# Designing a helical minibinder for a corrinoid adenosyltransferase

The starting design was a 94-residue minibinder that laid two helices against a corrinoid adenosyltransferase from Bacillota.

Target sequence: MGVMTKTGDHGTTGVSGKRVEKDSLIIETLGVLDELQSSIILVQSENQLDRSTWESLTFDLVRFCSLLAGFEVKDFDALKRIEYLEGEIARCQDVFKGFVYPFDDVRNARLHWLRAIVRRAERQVVRLGKTQELPVGLSVYLNRLSDYVFTRMEFPMK

Starting binder: SFEEELDEFFDSLVENFLEIVEELAEAIEQAETLEEADEIEEDFDIDLDLFFSVFYILAKIGGLDNPEKAEAKVKKAIKKYRKIAKKNKKKLSQ

The two are predicted to dock like this:
Amino acid sequence: MGVMTKTGDHGTTGVSGKRVEKDSLIIETLGVLDELQSSIILVQSENQLDRSTWESLTFDLVRFCSLLAGFEVKDFDALKRIEYLEGEIARCQDVFKGFVYPFDDVRNARLHWLRAIVRRAERQVVRLGKTQELPVGLSVYLNRLSDYVFTRMEFPMK
Amino acid sequence: SFEEELDEFFDSLVENFLEIVEELAEAIEQAETLEEADEIEEDFDIDLDLFFSVFYILAKIGGLDNPEKAEAKVKKAIKKYRKIAKKNKKKLSQ
């Protein structure tokens, strides 16, 4: 219940100042996840990937953001979403072993850029987690998402 | 469907926030000092920022029929809260 407080719980200025600092970091983290979501939308709209899958990724991020903000989220099993990503990564293991030729395809360039955005979001979430409790599975989800994004690249050699 | 899930999520988010606004309105109405009322106003401003941060993230992917209708409902609740807050703070300053 990160967003809901009662006056008695925060009766001093020192307590109020601590909540302001805590929630400022949460809002900053929400901004990073917002950027990540926008980046997913951009890459999907440019490249006509698997729309159903990439829509579900954008909704996963809404659910995590809602949990970070302290709202209730029903019927969300973050561990099942992580398992889905792990399954997709495993299905594409041979792709990780191929030569990556980086500059012939704007699609691969966008996916490299998106992966960097995911990795930055993961770092921000890890930083938040040093001082605050995270939604279950958020940091692992982002870790797997970066690997999943990598598997979407095409390798022109072979 | 994806659209139906988004609609339901949108409604749940708005309902959750309206409950928070109602609780804060009750708290500020019962505040016994200006210091208490000011702390509640600070909490309200934080909760408002958090809500709209999430609302915007959701609205980006939820092409709902009436995001304006949901926003209007929220703005009406905010207006009611601020009226109660202003009234009680005026009473406390007397």
């Amino acid at each position: 219940m990160g967003v809901m407080t009662k006056t008695g719980d925060h009766g001093t200025t020192g307590v109020s100042g601590k909540r302001v600092e805590k929630d400022s970091l949460i809002i900053e983290t929400l901004g990073v996840l917002d950027e990540l979501q926008s980046s997913i939308i951009l890459v999907q709209s440019e490249n006509q990937l698997d729309r159903s899958t990439w829509e579900s990724l954008t909704f996963d991020l809404v659910r995590f953001c809602s949990l970070l903000a302290g709202f209730e989220v029903k019927d969300f099993d973050a561990l099942k979403r992580i398992e889905y990503l792990e399954g997709e990564i495993a299905r594409c293991q041979d792709v990780f072993k191929g030569f990556v030729y980086p500059f012939d395809d704007v699609r691969n360039a966008r996916l490299h850029w998106l992966r960097a955005i995911v990795r930055r979001a993961e770092r921000q979430v890890v930083r938040l987690g040093k001082t605050q409790e995270l939604p279950v599975g958020l940091s692992v989800y982002l870790n797997r998402l970066s690997d999943y994004v990598f598997t979407r690249m095409e390798f022109p050699m072979k | 469907s994806f659209e139906e899930e988004l609609d339901e999520f949108f409604d749940s988010l708005v309902e959750n926030f309206l409950e928070i606004v109602e609780e804060l309105a009750e708290a500020i109405e019962q505040a016994e000092t200006l210091e208490e009322a000011d702390e509640i106003e600070e909490d309200f401003d934080i909760d408002l920022d958090l809500f709209f941060s999430v609302f915007y993230i959701l609205a980006k992917i939820g092409g709902l029929d009436n995001p304006e209708k949901a926003e209007a409902k929220v703005k009406k609740a905010i207006k009611k809260y601020r009226k109660i807050a202003k009234k009680n703070k005026k009473k406390l300053s007397q």

The binder's first helix covered target Phe59 and the loop residue Phe71. Its second ran from target Arg19 across Leu30 to Asp34 and Val62. All structures and binding outcomes here were computed; none was measured. Each variant was built on and compared with the best design so far, called the template.

## I20F, I40S and I57T

Introducing I20F, I40S and I57T weakened predicted binding sharply. In the second helix, Ile57 had rested against target Asp34, Val62 and Cys65, whereas the smaller, polar threonine only grazed that site. Binder residue 20 also left target Phe71 for Met1 and Met4.

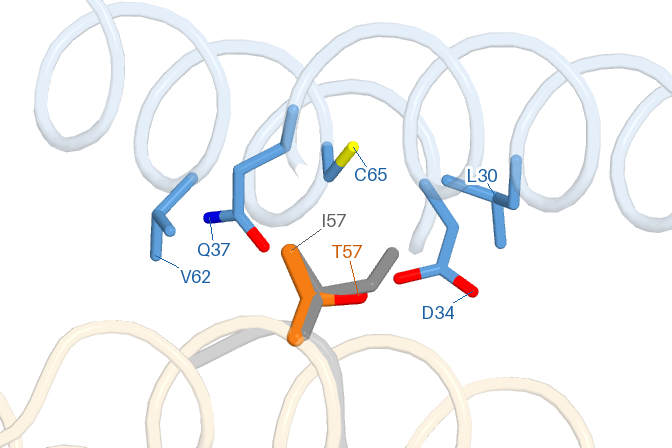
I57T near target Asp34, Val62 and Cys65, with the old side chain gray, the new one orange and target residues blue. Each close-up shows one of several predicted models, with close polar atoms joined by dashes; the description keeps to bonds found in a majority of the models.

## E5Y, I40Y and I46Y

With E5Y, I40Y and I46Y, predicted affinity went down. Tyrosine at binder position 5 could not keep the salt bridge to target Arg63. Tyr46 traded target Arg19 and Val20 for Lys6, and Tyr40's new contact with target His10 evidently did not compensate.

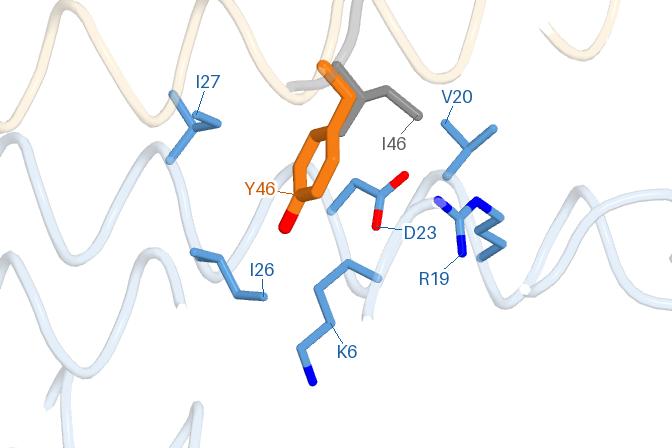
I46Y near target Lys6, Arg19, Val20 and Asp23.

## F9M, L13Q and E39D

The binder was changed by F9M, L13Q and E39D, and modelled binding suffered. Its Phe9 ring had spanned target Phe59, Val62, Arg63, Ser66 and Val73. Methionine only brushed this patch, probably a greater loss than Gln13's new hydrogen bond to target Ser66 could repay.

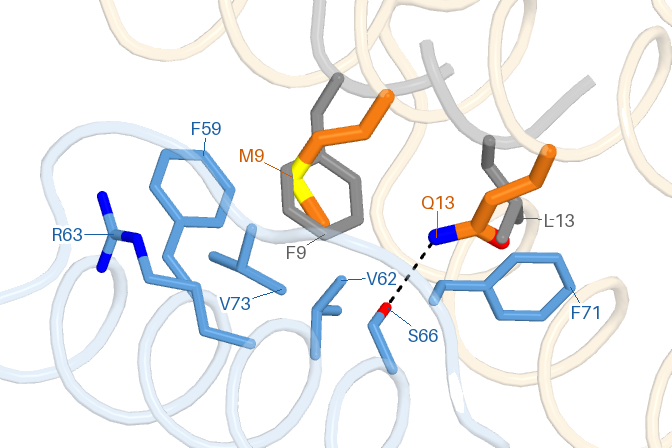
F9M and L13Q near target Phe59, Val62, Ser66 and Phe71.

## E35Q, S53I and I57M

Introducing E35Q, S53I and I57M improved predicted binding. Long, flexible Met57 kept the isoleucine's contacts and added packing against target Gln37 and Leu61. Ile53 gave target Leu30 a nonpolar partner, while Gln35 made no lasting contact. Better hydrophobic packing is the likely explanation, though no change was isolated. This variant became the template.

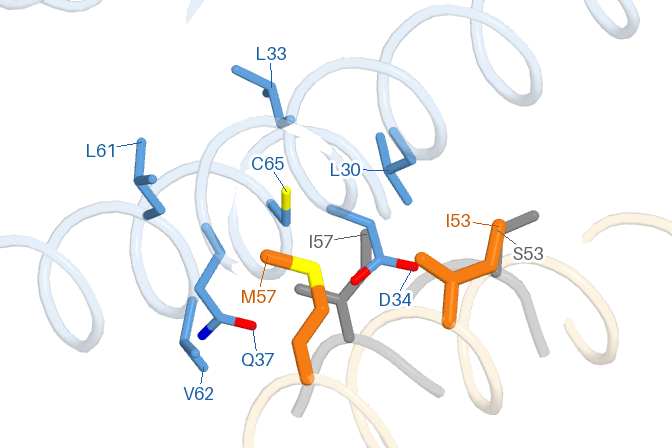
I57M and S53I near target Leu30, Gln37, Leu61 and Val62.

## F9L, L13R and K60R

With F9L, L13R and K60R, predicted affinity fell steeply. Arg60 preserved the lysine's bonds to target Asp34, Gln37 and Ser38, and Arg13 still met target Phe71. Leu9, however, lost the ring's broad packing and the binder shifted, which points toward the first helix.

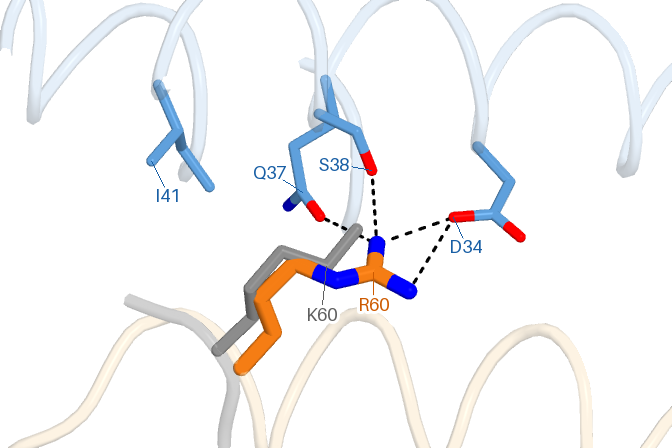
K60R near target Asp34, Gln37, Ser38 and Ile41.

## D43F, I46E and I53D

Changing the template by D43F, I46E and I53D impaired modelled binding. Phe43 gave up a salt bridge to target Arg19. Glu46 formed a replacement but sat close to the like charge of target Asp23. Asp53 put another charge against nonpolar target Leu30, probably a poor match.

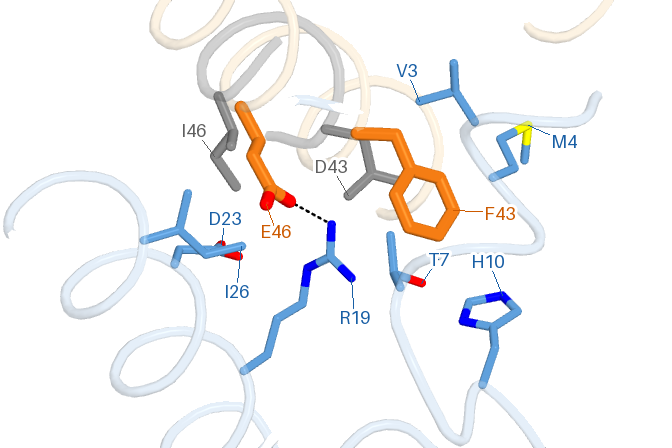
D43F and I46E near target Met4, Arg19 and Asp23.

## E39D, L50A and Y81F

Introducing E39D, L50A and Y81F left predicted binding about the same. Binder Leu50 had touched target Ile26, Ile27, Leu30 and Ala69, yet losing most of that packing had little apparent cost. Binder position 39 was peripheral, and position 81, in the third helix, made no steady contact.

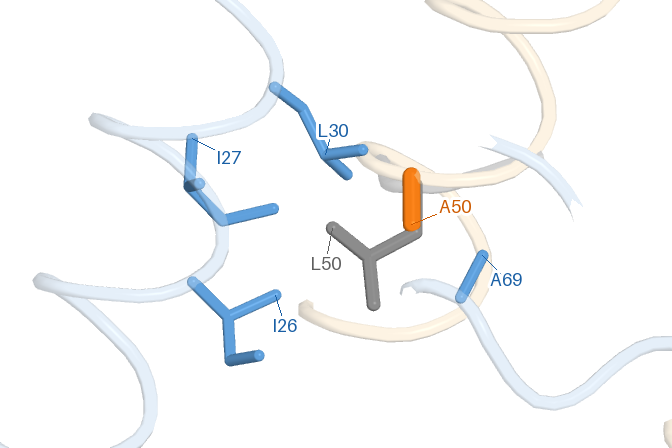
L50A near target Ile26, Ile27, Leu30 and Ala69.

## D43F, L50W and K60H

With D43F, L50W and K60H, predicted affinity dropped sharply. Shorter, largely neutral His60 lost the salt bridge to target Asp34 and its hydrogen bonds, while Phe43 lost the bridge to target Arg19. Trp50 kept the leucine's partners and added target Asp23, but its bulk may have helped displace the binder.

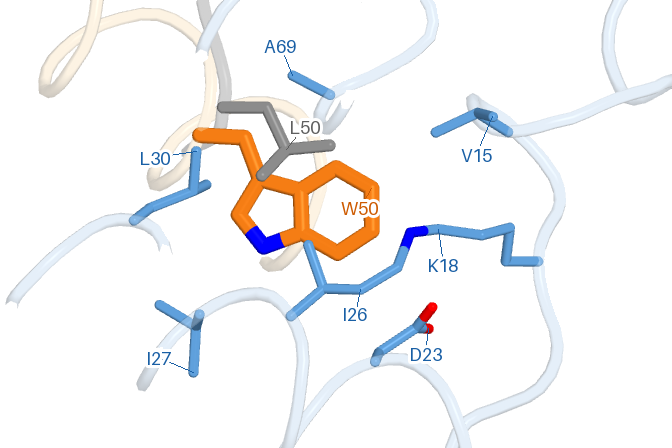
L50W near target Asp23, Ile26, Ile27 and Leu30.

## N16Q, Q35E and F51L

The changes N16Q, Q35E and F51L had essentially no net effect on modelled binding. In the first helix, Gln16 retained a hydrogen bond to the backbone of target Glu72 and added packing there and on Phe71. Leu51 still reached target Phe71, although binder Phe17 no longer did.

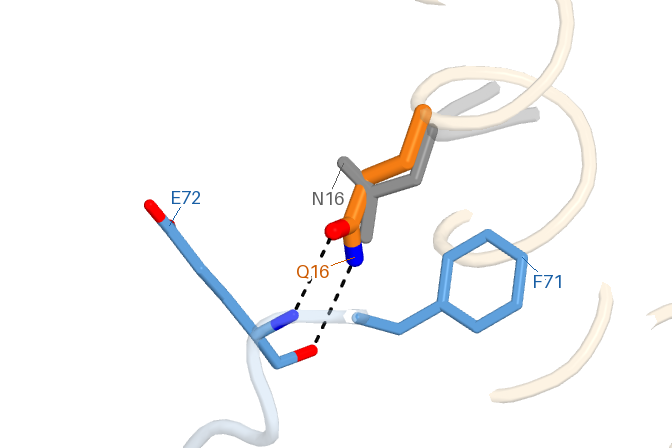
N16Q near target Phe71 and Glu72.

## E5M, E39T and L58W

Introducing E5M, E39T and L58W weakened predicted binding. Trp58 reached beyond target Val62 to Phe59, Arg63 and Ser66, but binder Phe9 and Met57 both lost contacts, suggesting crowding. Met5 also exchanged the salt bridge to target Arg63 for packing on Phe59.

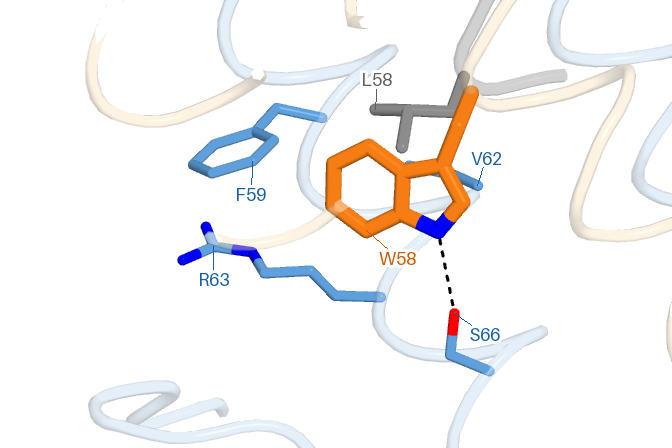
L58W near target Phe59, Val62, Arg63 and Ser66.

## F17L, L24Q and M57A

With F17L, L24Q and M57A, predicted affinity went far down. Ala57 kept the backbone hydrogen bond to target Gln37 but none of the methionine's packing, probably leaving a cavity. Leu17 fell short of target Phe71, and the binder shifted.

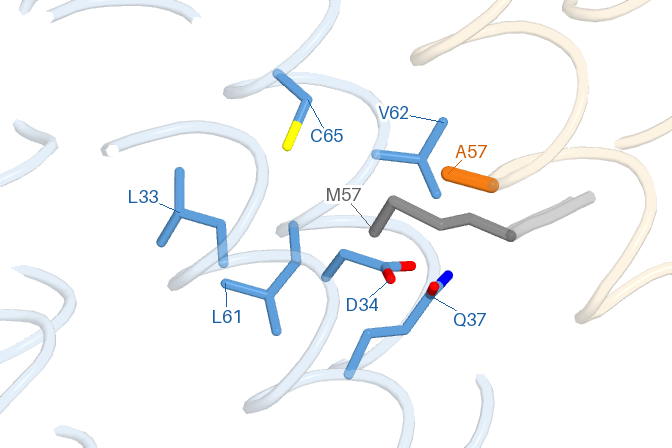
M57A near target Asp34, Gln37, Leu61, Val62 and Cys65.

## I46Y, M57Y and K60Q

The changes I46Y, M57Y and K60Q brought a large loss in modelled binding. Rigid Tyr57 met target Leu30 instead of Leu61 and Val62, and neutral Gln60 lost the salt bridge to target Asp34. The binder moved, and its Leu50 lost most of its packing.

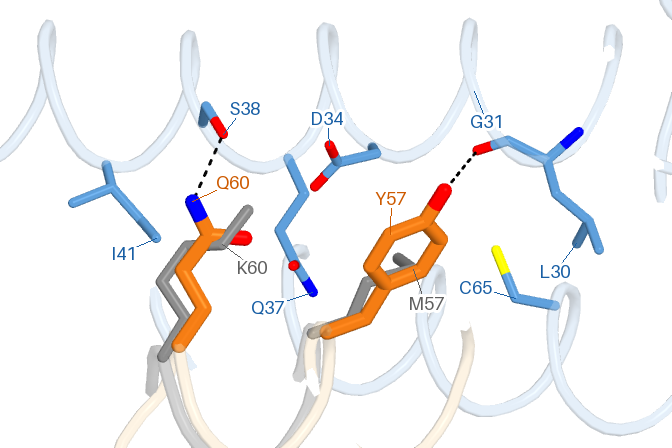
M57Y and K60Q near target Leu30, Asp34, Ser38 and Cys65.

## F2N, F9T and I46K

Introducing F2N, F9T and I46K reduced predicted binding. Both binder phenylalanines had lain against target Phe59, and neither small polar replacement did. New bonds from Asn2 to target Ser56 and from Lys46 to target Asp23 apparently could not offset the lost hydrophobic cover.

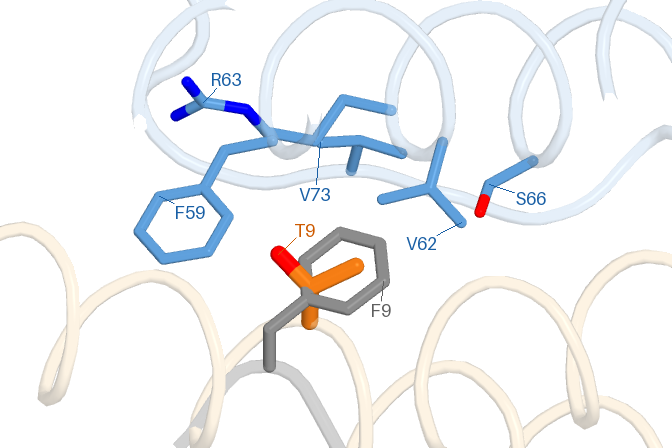
F9T near target Phe59, Val62, Arg63 and Val73.

## E5D, L24F and I61E

With E5D, L24F and I61E, predicted affinity declined. Shorter Asp5 lost the salt bridge to target Arg63. Glu61 hydrogen-bonded to target Gln37 and Thr58 but left Phe59, and the binder shifted. Bringing a charge against target Val62 may have been costly.

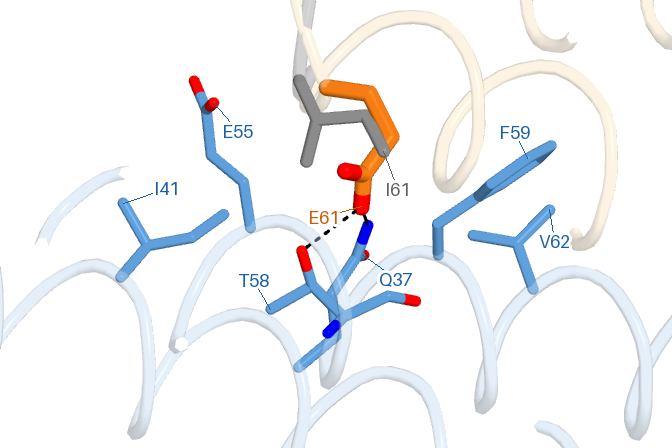
I61E near target Gln37, Thr58, Phe59 and Val62.

## S12Y, M57Y and I61F

Changing the template by S12Y, M57Y and I61F greatly impaired modelled binding. Tyr57 again missed target Leu61 and Val62 in a shifted pose, suggesting that its ring fitted poorly. Phe61 traded target Phe59 for Val62, while Tyr12 gained a hydrogen bond to target Glu72.

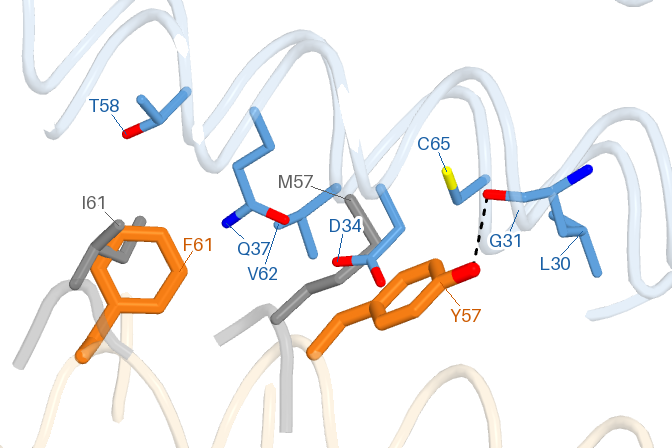
M57Y and I61F near target Leu30, Thr58, Val62 and Cys65.

## F2L, Q35E and L50A

Introducing F2L, Q35E and L50A left predicted binding roughly unchanged. Leu2, still hydrophobic, kept the contacts with target Glu55 and Phe59. Ala50 retained only target Ala69, again suggesting that the leucine's packing was dispensable.

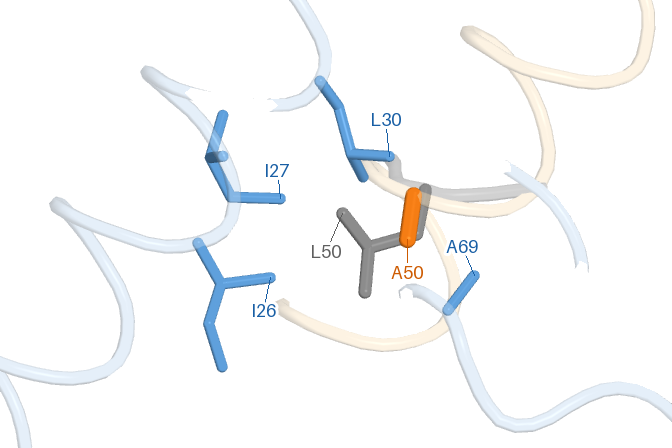
L50A near target Ile26, Ile27, Leu30 and Ala69.

## N16Q, D45N and D47Y

With N16Q, D45N and D47Y, predicted affinity went up. In the second helix, Asp47 had only grazed target Val3, whereas Tyr47 packed against Val3 and Met4 and hydrogen-bonded to their backbone. Asn45 made no steady contact, and Gln16 repeated contacts seen in an earlier neutral variant. Tyr47 is therefore the likeliest contributor, though it was never tested alone. These changes were kept.

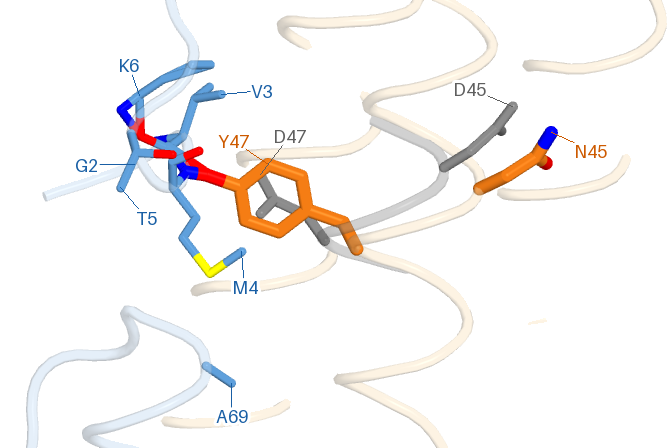
D47Y and D45N near target Val3 and Met4.

## The resulting design

The best design carried N16Q, E35Q, D45N, D47Y, S53I and I57M. It had a confidently modelled interface and was predicted to bind far better than the start.

Final binder: SFEEELDEFFDSLVEQFLEIVEELAEAIEQAETLQEADEIEEDFNIYLDLFFIVFYMLAKIGGLDNPEKAEAKVKKAIKKYRKIAKKNKKKLSQ

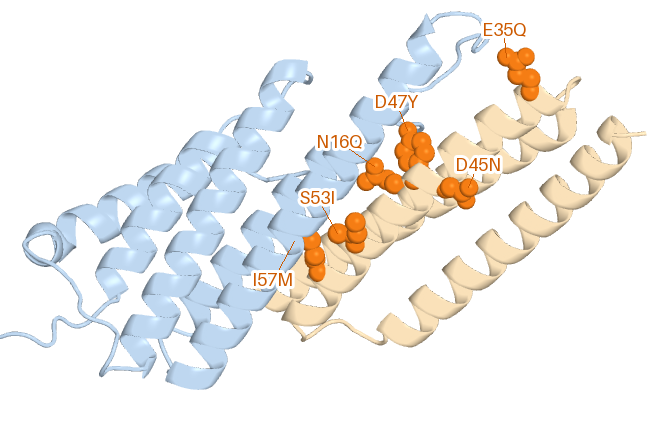
The whole final complex, with the target pale blue, the binder pale orange and side chains that differ from the start as orange spheres.

## What this target wants from a binder

Because changes came in groups, these preferences are inferences. The predictions favored a long, flexible hydrophobe at binder position 57, reaching target Leu61, Val62 and Cys65. They also favored binder Phe9 over target Phe59 and Val62, nonpolar binder residues around target Phe71, and isoleucine at binder positions 53 and 61. Tyrosine at binder position 47 appeared useful for engaging the target's N-terminal loop.

The favored charge pairs joined binder Lys60 to target Asp34 and binder Asp43 to target Arg19. Binder positions 2 and 51 tolerated leucine, and position 50 tolerated alanine.

The predictions argued against small side chains or tyrosine at binder position 57, tryptophan at 50 or 58, and acids at 53 or 61. Every variant that replaced binder Glu5, Phe9, Leu13, Ile46 or Lys60 was also predicted to bind less well.